A binder for this site on the DUF7674 domain-containing protein from Sphingobacterium had to handle two chemistries at once. The mostly helical surface put greasy side chains, which favor burial, close to charged ones, which are costly to strip of water without a polar partner. The structures and binding effects below were all predicted by computation, and none was measured.

Target: MKKLNQYRAGLFMVLHYREIRSEIRPLMRKHNFAGVLQAIVNHLRTLREEGNIDKICRHIRFLGRIYARGNHYVKYILENLFIRSLRGLERTSTNTEWGTIQQHLPLMFLSIYAEQKKGHVII

Starting nanobody (VHH): QVQLQESGGGLVQAGGSLRLSCAVSGIISDDDNLYWYRQAPGKQRELVAIILARNFKYYADSAKGRFTISRDNTKNTVYLQMDNLKPEDTAVYYCNANIDGVQYWGQGTQVTVSS

This is the structural model for those sequences.
């Protein structure tokens, strides 16, 4: 099974994230996949502030699919930028909102997040 | 130093049930995260079930509604109850814990589901 590298994953992200496409494209041209993920994390925070839980959940499921197919580097960036950022989403959400978001996290994201909250390094 | 030992695997007919146990040689606290993985022949190891602090439980889609993870800290044991088993559940099942930043794996127990 051929895994997604950062270039292929980034192309899917450009297609998926229409609202920030103009920010993501230049980052992809510079081979800055970490910058792409940071832009996505910032966008999710904006959606959180707007109360747009449905969009957050759709984006989380998409990132779950990218993670499942991603190579080691794609997984590493998702773990260290996106999953680590879930603390902010949890902190700023009501219990009901967080419960809804949590239901859309893939099992693998939940396990990684749980270990990060305990300060454990996922290797 | 912690050691994990799985038991309870075996051969069972489709539709049947098995209860896996994972004996932990150290003390399990209520805030330790505990996991069950499985690996079918020719496939990558996959996460099946999680039990987190305060007994929050989460399952892979393939396991939801059929499998139940639990723990008994007085016996230092983690369980996986598997009901309505299917041939595609055939795999080696591993328990896993991350305790104080150290990963521990059992040696695994074979589950074989015949049609």
């Amino acid at each position: 099974m051929k895994k997604l590298n950062q270039y292929r994953a980034g192309l899917f992200m450009v297609l998926h994230y229409r609202e920030i496409r103009s920010e993501i494209r230049p980052l992809m041209r510079k081979h800055n996949f970490a910058g792409v993920l940071q832009a996505i994390v910032n966008h999710l925070r904006t959606l959180r502030e707007e109360g747009n839980i449905d969009k957050i959940c759709r984006h989380i499921r998409f990132l779950g699919r990218i993670y499942a197919r991603g190579n080691h580097y794609v997984k590493y960036i998702l773990e260290n930028l996106f999953i680590r950022s879930l603390r902010g989403l949890e902190r700023t959400s009501t219990n009901t909102e967080w419960g809804t978001i949590q239901q859309h996290l893939p099992l693998m994201f939940l396990s990684i997040y749980a270990e990060q909250k305990k300060g454990h390094v996922i290797i | 130093q912690v050691q994990l030992q799985e038991s309870g695997g075996g051969l069972v007919q489709a539709g049947g049930s098995l209860r896996l146990s994972c004996a932990v040689s150290g003390i399990i606290s209520d805030d330790d995260n505990l996991y069950w993985y499985r690996q079918a022949p020719g496939k990558q190891r996959e996460l099946v079930a999680i039990i987190l602090a305060r007994n929050f439980k989460y399952y892979a889609d393939s396991a939801k509604g059929r499998f139940t993870i639990s723990r008994d800290n007085t016996k230092n044991t983690v369980y996986l109850q598997m009901d309505n088993l299917k041939p595609e559940d055939t795999a080696v099942y591993y328990c896993n814990a991350n305790i104080d930043g150290v990963q521990y794996w059992g040696q695994g127990t074979q589950v074989t589901v015949s049609s």

Numbering ran sequentially along each chain, with no antibody scheme, and every change was to the binder. At the start, binder L47, I50, L52 and Y58 covered the target between Q102 and A114. Binder N33, Y35 and N98 hydrogen-bonded to target E115, while the backbones of binder D31 and G101 bonded to target K118 and H120, respectively.

## Step 1: Y58F

Y58F gave a predicted gain in affinity and became the running best. In CDR2, tyrosine had hydrogen-bonded to target Q102 and rested on L110. Phenylalanine gave up the bond and packed against both, suggesting that ring contact was worth more here than the hydroxyl.

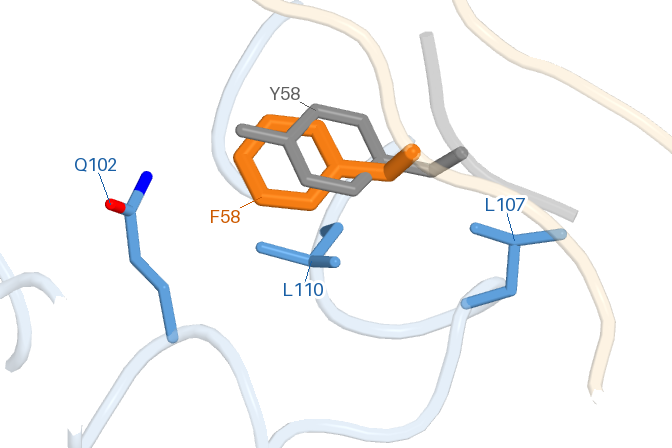
Y58F beside target Q102, L107 and L110, with the old side chain gray, the new one orange and target residues blue. The close-ups each come from a single predicted structure, whose polar contacts are dashed; only those that persist from model to model count as bonds in the text.

## Step 2: D31E/Y35F/L52W/F58L

My reading of the prediction was that D31E/Y35F/L52W/F58L weakened binding greatly, so it was dropped. No reliable pose emerged. Y35F removed the hydroxyl that bonded to target E115, and tryptophan may have crowded target A114, but neither could be separated from the other changes.

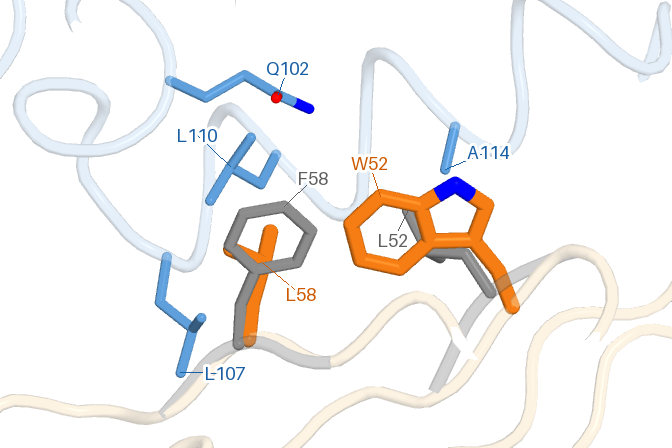
L52W and F58L laid onto the earlier design's pose, near target Q102, L107, L110 and A114.

## Step 3: Y35R/N98H/D100S

With Y35R/N98H/D100S, the binder's engagement was predicted to be badly impaired, and the running best stayed. The model could not settle on a complex. Binder Y35 and N98 had both bonded to target E115, and although arginine offered a complementary charge, replacing both may have spoiled the geometry.

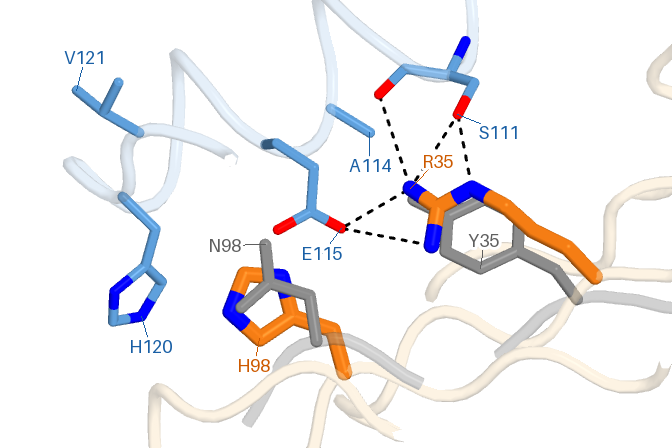
Y35R and N98H near target S111, E115 and H120.

## Step 4: N33T

What N33T produced was far weaker predicted binding, and it was discarded. This CDR1 change alone left the pose uncertain. Asparagine had hydrogen-bonded to target E115, and I suspect the shorter, branched threonine could not present a donor in the same place.

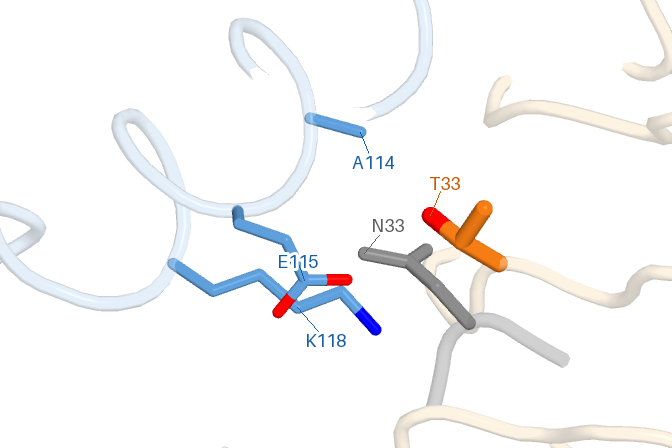
N33T near target A114, E115 and K118.

## Step 5: D32R/Y35R/I50R

D32R/Y35R/I50R brought a large predicted loss of affinity and was rejected. No dependable pose was found. Binder I50 had lain against target L107 and S111, a likely poor home for a charge. D32R also put a positive group near target K118, and Y35R again removed a partner of E115.

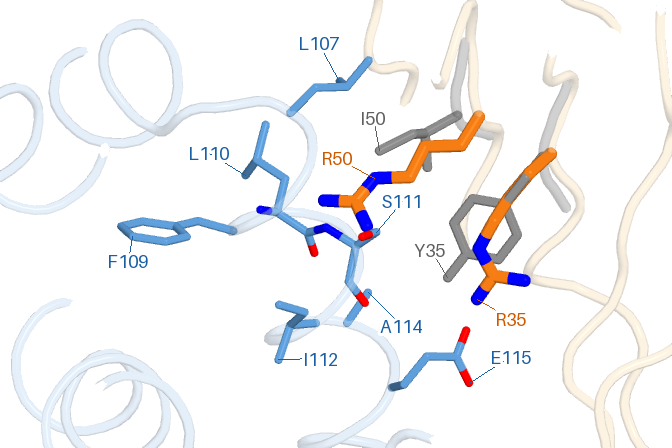
I50R and Y35R laid onto the earlier design's pose, near target L107, L110, S111 and E115.

## Step 6: D31S/I50P/F58G/G101Y

I took from the model that D31S/I50P/F58G/G101Y weakened binding sharply, and it went no further. Its placement was unresolved. Proline and glycine stripped away much of the binder's cover for target L107 and L110, while tyrosine may have disturbed the backbone that bonded to target H120.

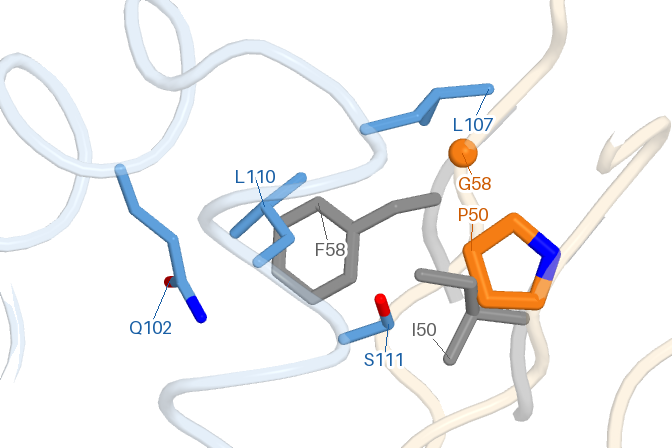
I50P and F58G near target Q102, L107, L110 and S111.

## Step 7: A53D

Once the binder took on A53D, its predicted engagement was severely impaired, so the running best stood. This CDR2 alanine had made no stable contact with the target, and the aspartate variant had no trustworthy pose. The contacts did not explain the result.

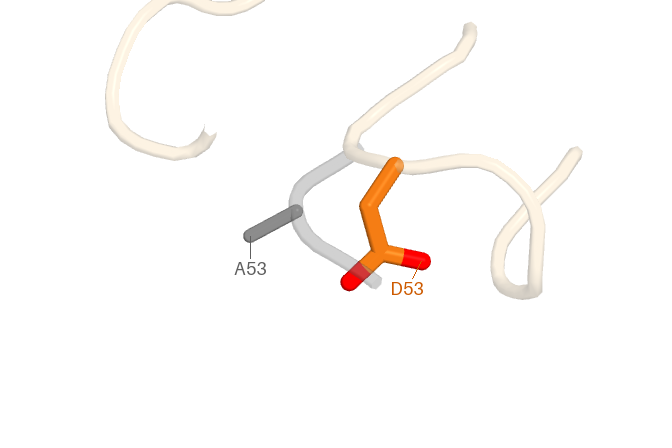
A53D laid onto the earlier design's pose, with no target residue close enough to draw.

## Step 8: N98S/D100R/Q103R

What N98S/D100R/Q103R produced was tighter predicted binding, and it joined Y58F in the running best. In CDR3, N98 had bonded to target E115 and H120. Serine kept the E115 bond and engaged target K118 through both side chain and backbone. Binder position 100 went from grazing target H120 to grazing K118, and binder R103 packed on E115, which its glutamine had not reached. Extra positive charge near that glutamate plausibly helped, though no change was isolated.

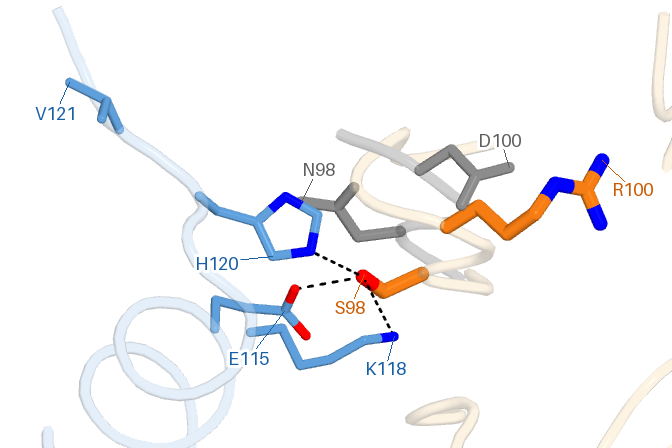
N98S and D100R near target E115, K118 and H120.

## Step 9: N33G/S98D/R103Y

For N33G/S98D/R103Y, predicted affinity fell steeply, and the changes were not kept. There was no credible pose. All three original side chains had contacted target E115. Glycine removed a donor, aspartate brought a like charge and tyrosine removed an opposite one, so the glutamate was probably poorly served.

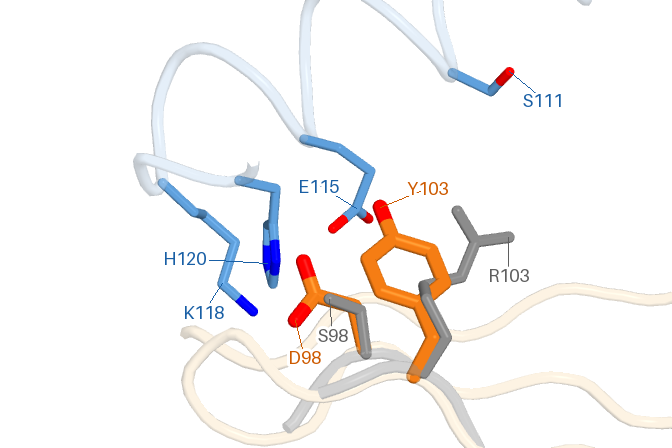
R103Y and S98D laid onto the earlier design's pose, near target E115, K118 and H120.

## Step 10: I28L

My reading was that I28L left predicted binding about unchanged, and the running best kept isoleucine. Neither isomer at this CDR1 position held a contact with the target, which fitted the outcome.

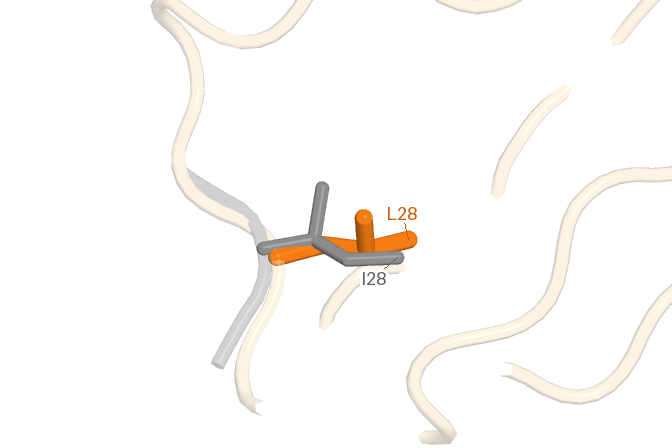
I28L, with no target residue near enough to draw.

## Step 11: S29L/N33D/K57T/S98R

With S29L/N33D/K57T/S98R in place, engagement was predicted to suffer heavily, and the variant was set aside. It could not be placed reliably. Binder S29 and K57 had made no lasting contacts, whereas N33 and S98 had bonded to target E115. N33D was a natural suspect, since it turned a donor into a negative charge beside that glutamate.

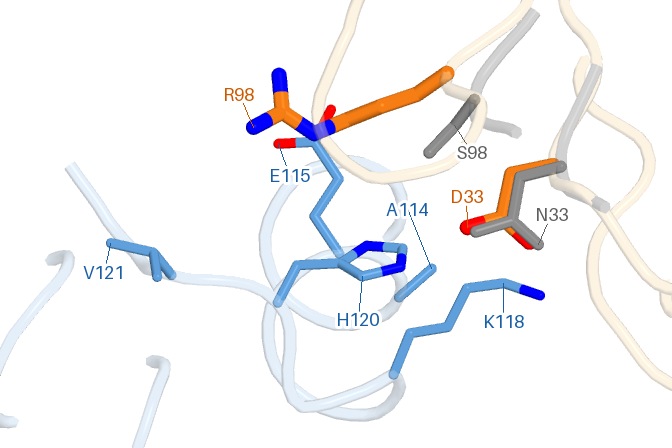
S98R and N33D near target E115, K118 and H120.

## Step 12: L52V

What L52V produced was much weaker predicted binding, so leucine stayed. The CDR2 leucine had packed on target A114, and valine gave no convincing pose. Shorter reach might have mattered in this setting, but the contacts could not establish that.

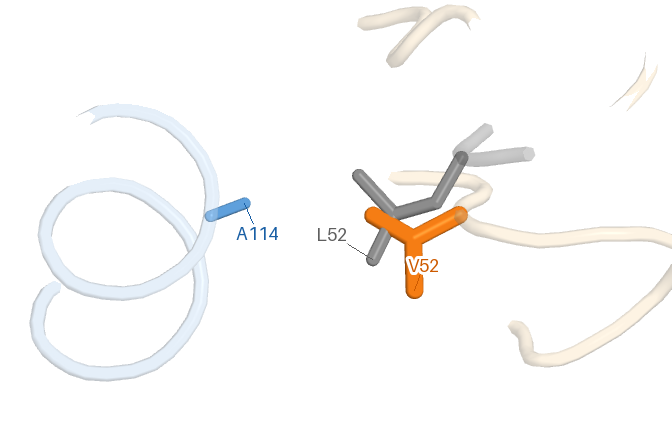
L52V beside target A114.

## Step 13: A53S/F56L/S98R/R103K

A53S/F56L/S98R/R103K showed a predicted loss of affinity and was not adopted. Binder R98 formed a salt bridge with target E115 but lacked serine's bonds to K118. Binder K103 no longer reached E115, and I50 lost its contact with target S111. Binder S53 only brushed K118, and position 56 stayed clear of the target. The new salt bridge apparently did not cover the losses.

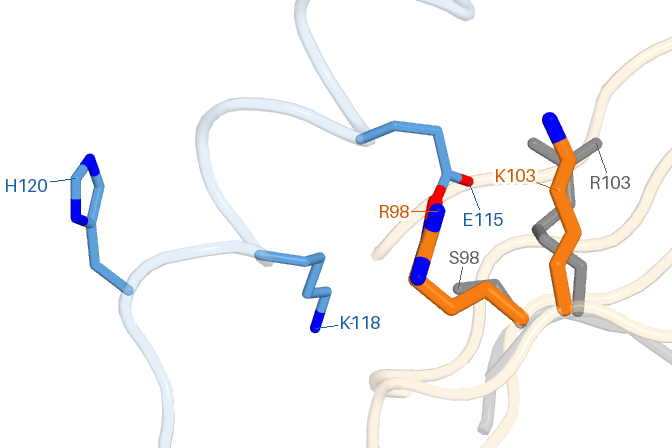
S98R and R103K near target E115, K118 and H120.

## Step 14: D32S/Y35I/F58L/R103Y

I read D32S/Y35I/F58L/R103Y as a drastic weakening of predicted binding, and the running best held. No firm pose resulted. Binder D32, by now salt-bridged to target K118, lost its charge, Y35 and R103 lost their polar groups near target E115, and F58 lost its ring. Any of these could have contributed.

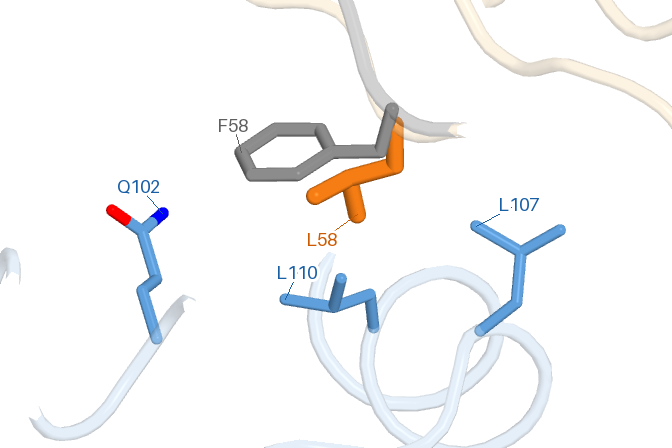
F58L laid onto the earlier design's pose, near target Q102, L107 and L110.

## Step 15: R54K

When the binder took on R54K, its predicted engagement was essentially preserved, and arginine was retained. The swap conserved the charge at a CDR2 position where neither residue consistently touched the target.

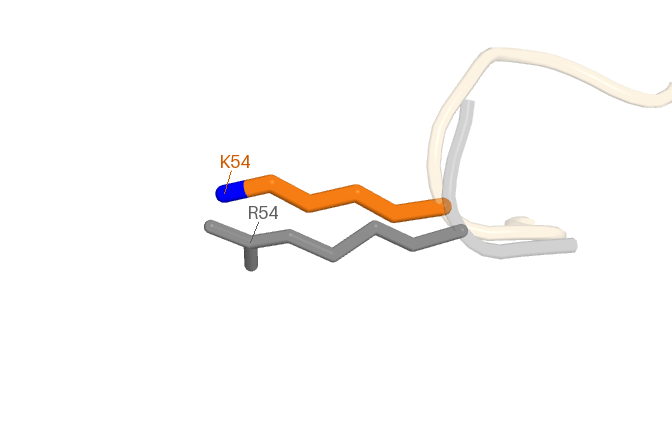
R54K, with no target residue within drawing range.

## Step 16: S98N/R100D/R103E

What S98N/R100D/R103E produced was far weaker predicted binding, and it was dropped. Binder N98 bonded to target H120 and packed on E115, but serine's bonds to E115 and K118 were gone. Binder D100 merely skimmed H120, and E103 lost arginine's contact with E115. I inferred that an acidic CDR3 suited the neighborhood of this glutamate poorly.

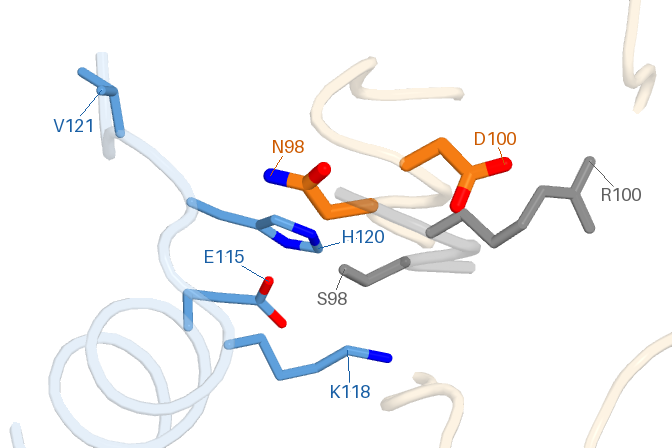
S98N and R100D near target E115, K118 and H120.

## Step 17: I50V/L52F/S98Y

I50V/L52F/S98Y came with a large predicted drop in affinity and was left behind. The pose was indeterminate. Tyrosine may have been too bulky where serine had bonded to target E115 and K118, though the binder's packing on target L107 and A114 was altered too.

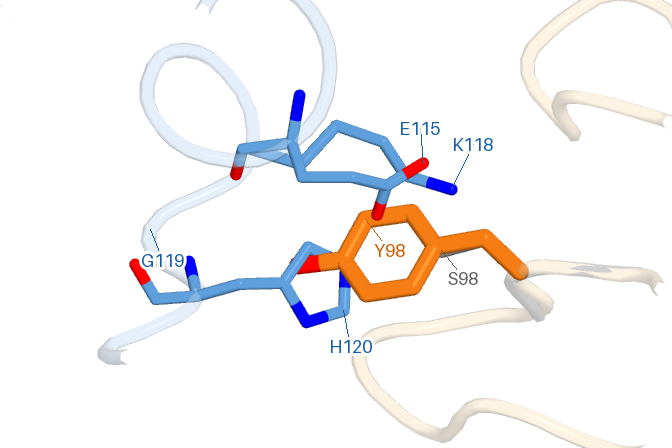
S98Y laid onto the earlier design's pose, near target E115, K118 and H120.

## Step 18: D32E/I50V/F58R/Y59L

My take on the prediction was that D32E/I50V/F58R/Y59L left binding about level, so it did not replace the running best. Binder E32 maintained the salt bridge to target K118, and V50 kept target L107 but lost S111. Binder R58 still packed on target L110 and hydrogen-bonded to the backbone of target Q102, Q103 and L105, as suits an arginine near a helix end. Binder F56 gained packing on Q102 and L110, while position 59 still just grazed L107. Gains and losses may have cancelled.

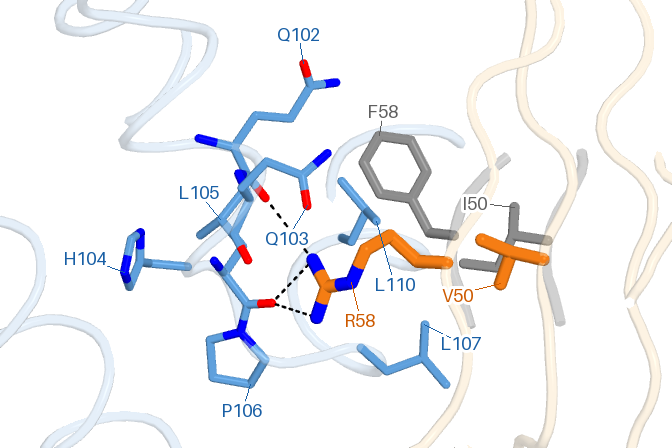
F58R and I50V near target Q102, Q103, L105, L107 and L110.

## Step 19: I28L/L52V/A53D/F56N

With I28L/L52V/A53D/F56N, predicted engagement was enhanced, and this became the running best. Binder V52 packed on target A114 as leucine had, and D53 gained a salt bridge to target K117. Binder N56 lightly touched target Q102, while L28 stayed off the interface. Binder I50 shifted from target S111 to L110, and S98 lost its backbone bond to target K118.

L52V and A53D had each fared far worse alone, so neither was simply good or bad. Perhaps the smaller residues at 52 and 56 let CDR2 settle where aspartate could reach the lysine, but no variant tested that.

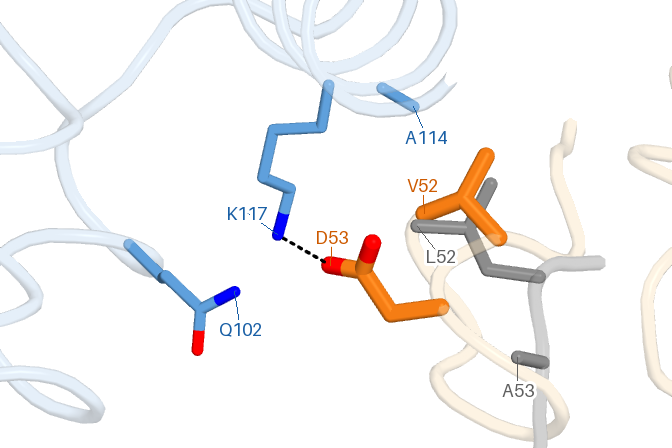
L52V and A53D near target Q102, A114 and K117.

## What the predictions favored

The best design overall came from step 19 and carried I28L/L52V/A53D/F56N/Y58F/N98S/D100R/Q103R. It had a confidently modelled interface and was predicted to bind far better than the start.

Final sequence: QVQLQESGGGLVQAGGSLRLSCAVSGILSDDDNLYWYRQAPGKQRELVAIIVDRNNKFYADSAKGRFTISRDNTKNTVYLQMDNLKPEDTAVYYCNASIRGVRYWGQGTQVTVSS

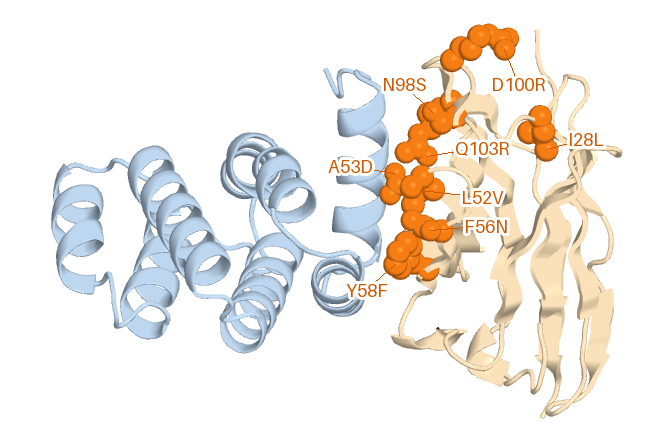
The whole final complex, with the target pale blue, the binder pale orange and side chains differing from the start as orange spheres.

The predictions favored hydrophobic cover for target L107, L110 and A114, supplied by binder framework L47 and by I50, V52 and F58 in CDR2. Phenylalanine at 58 beat tyrosine directly, and arginine there was tolerated alongside other changes.

They also favored neutral hydrogen-bond donors around target E115, namely binder N33, Y35 and a small S98, with arginines nearby in CDR3. Binder D31 and G101 held target K118 and H120 through their backbones. An acid at binder 32 could pair with K118, whereas D53 paired with target K117 only in the company of V52, N56 and L28.

The changes to avoid, by these predictions, were replacing binder N33 or Y35, putting bulk at 98 and making CDR3 more acidic, though of these only N33T was tested alone. The same caution applied to introducing L52V or A53D without the accompanying changes.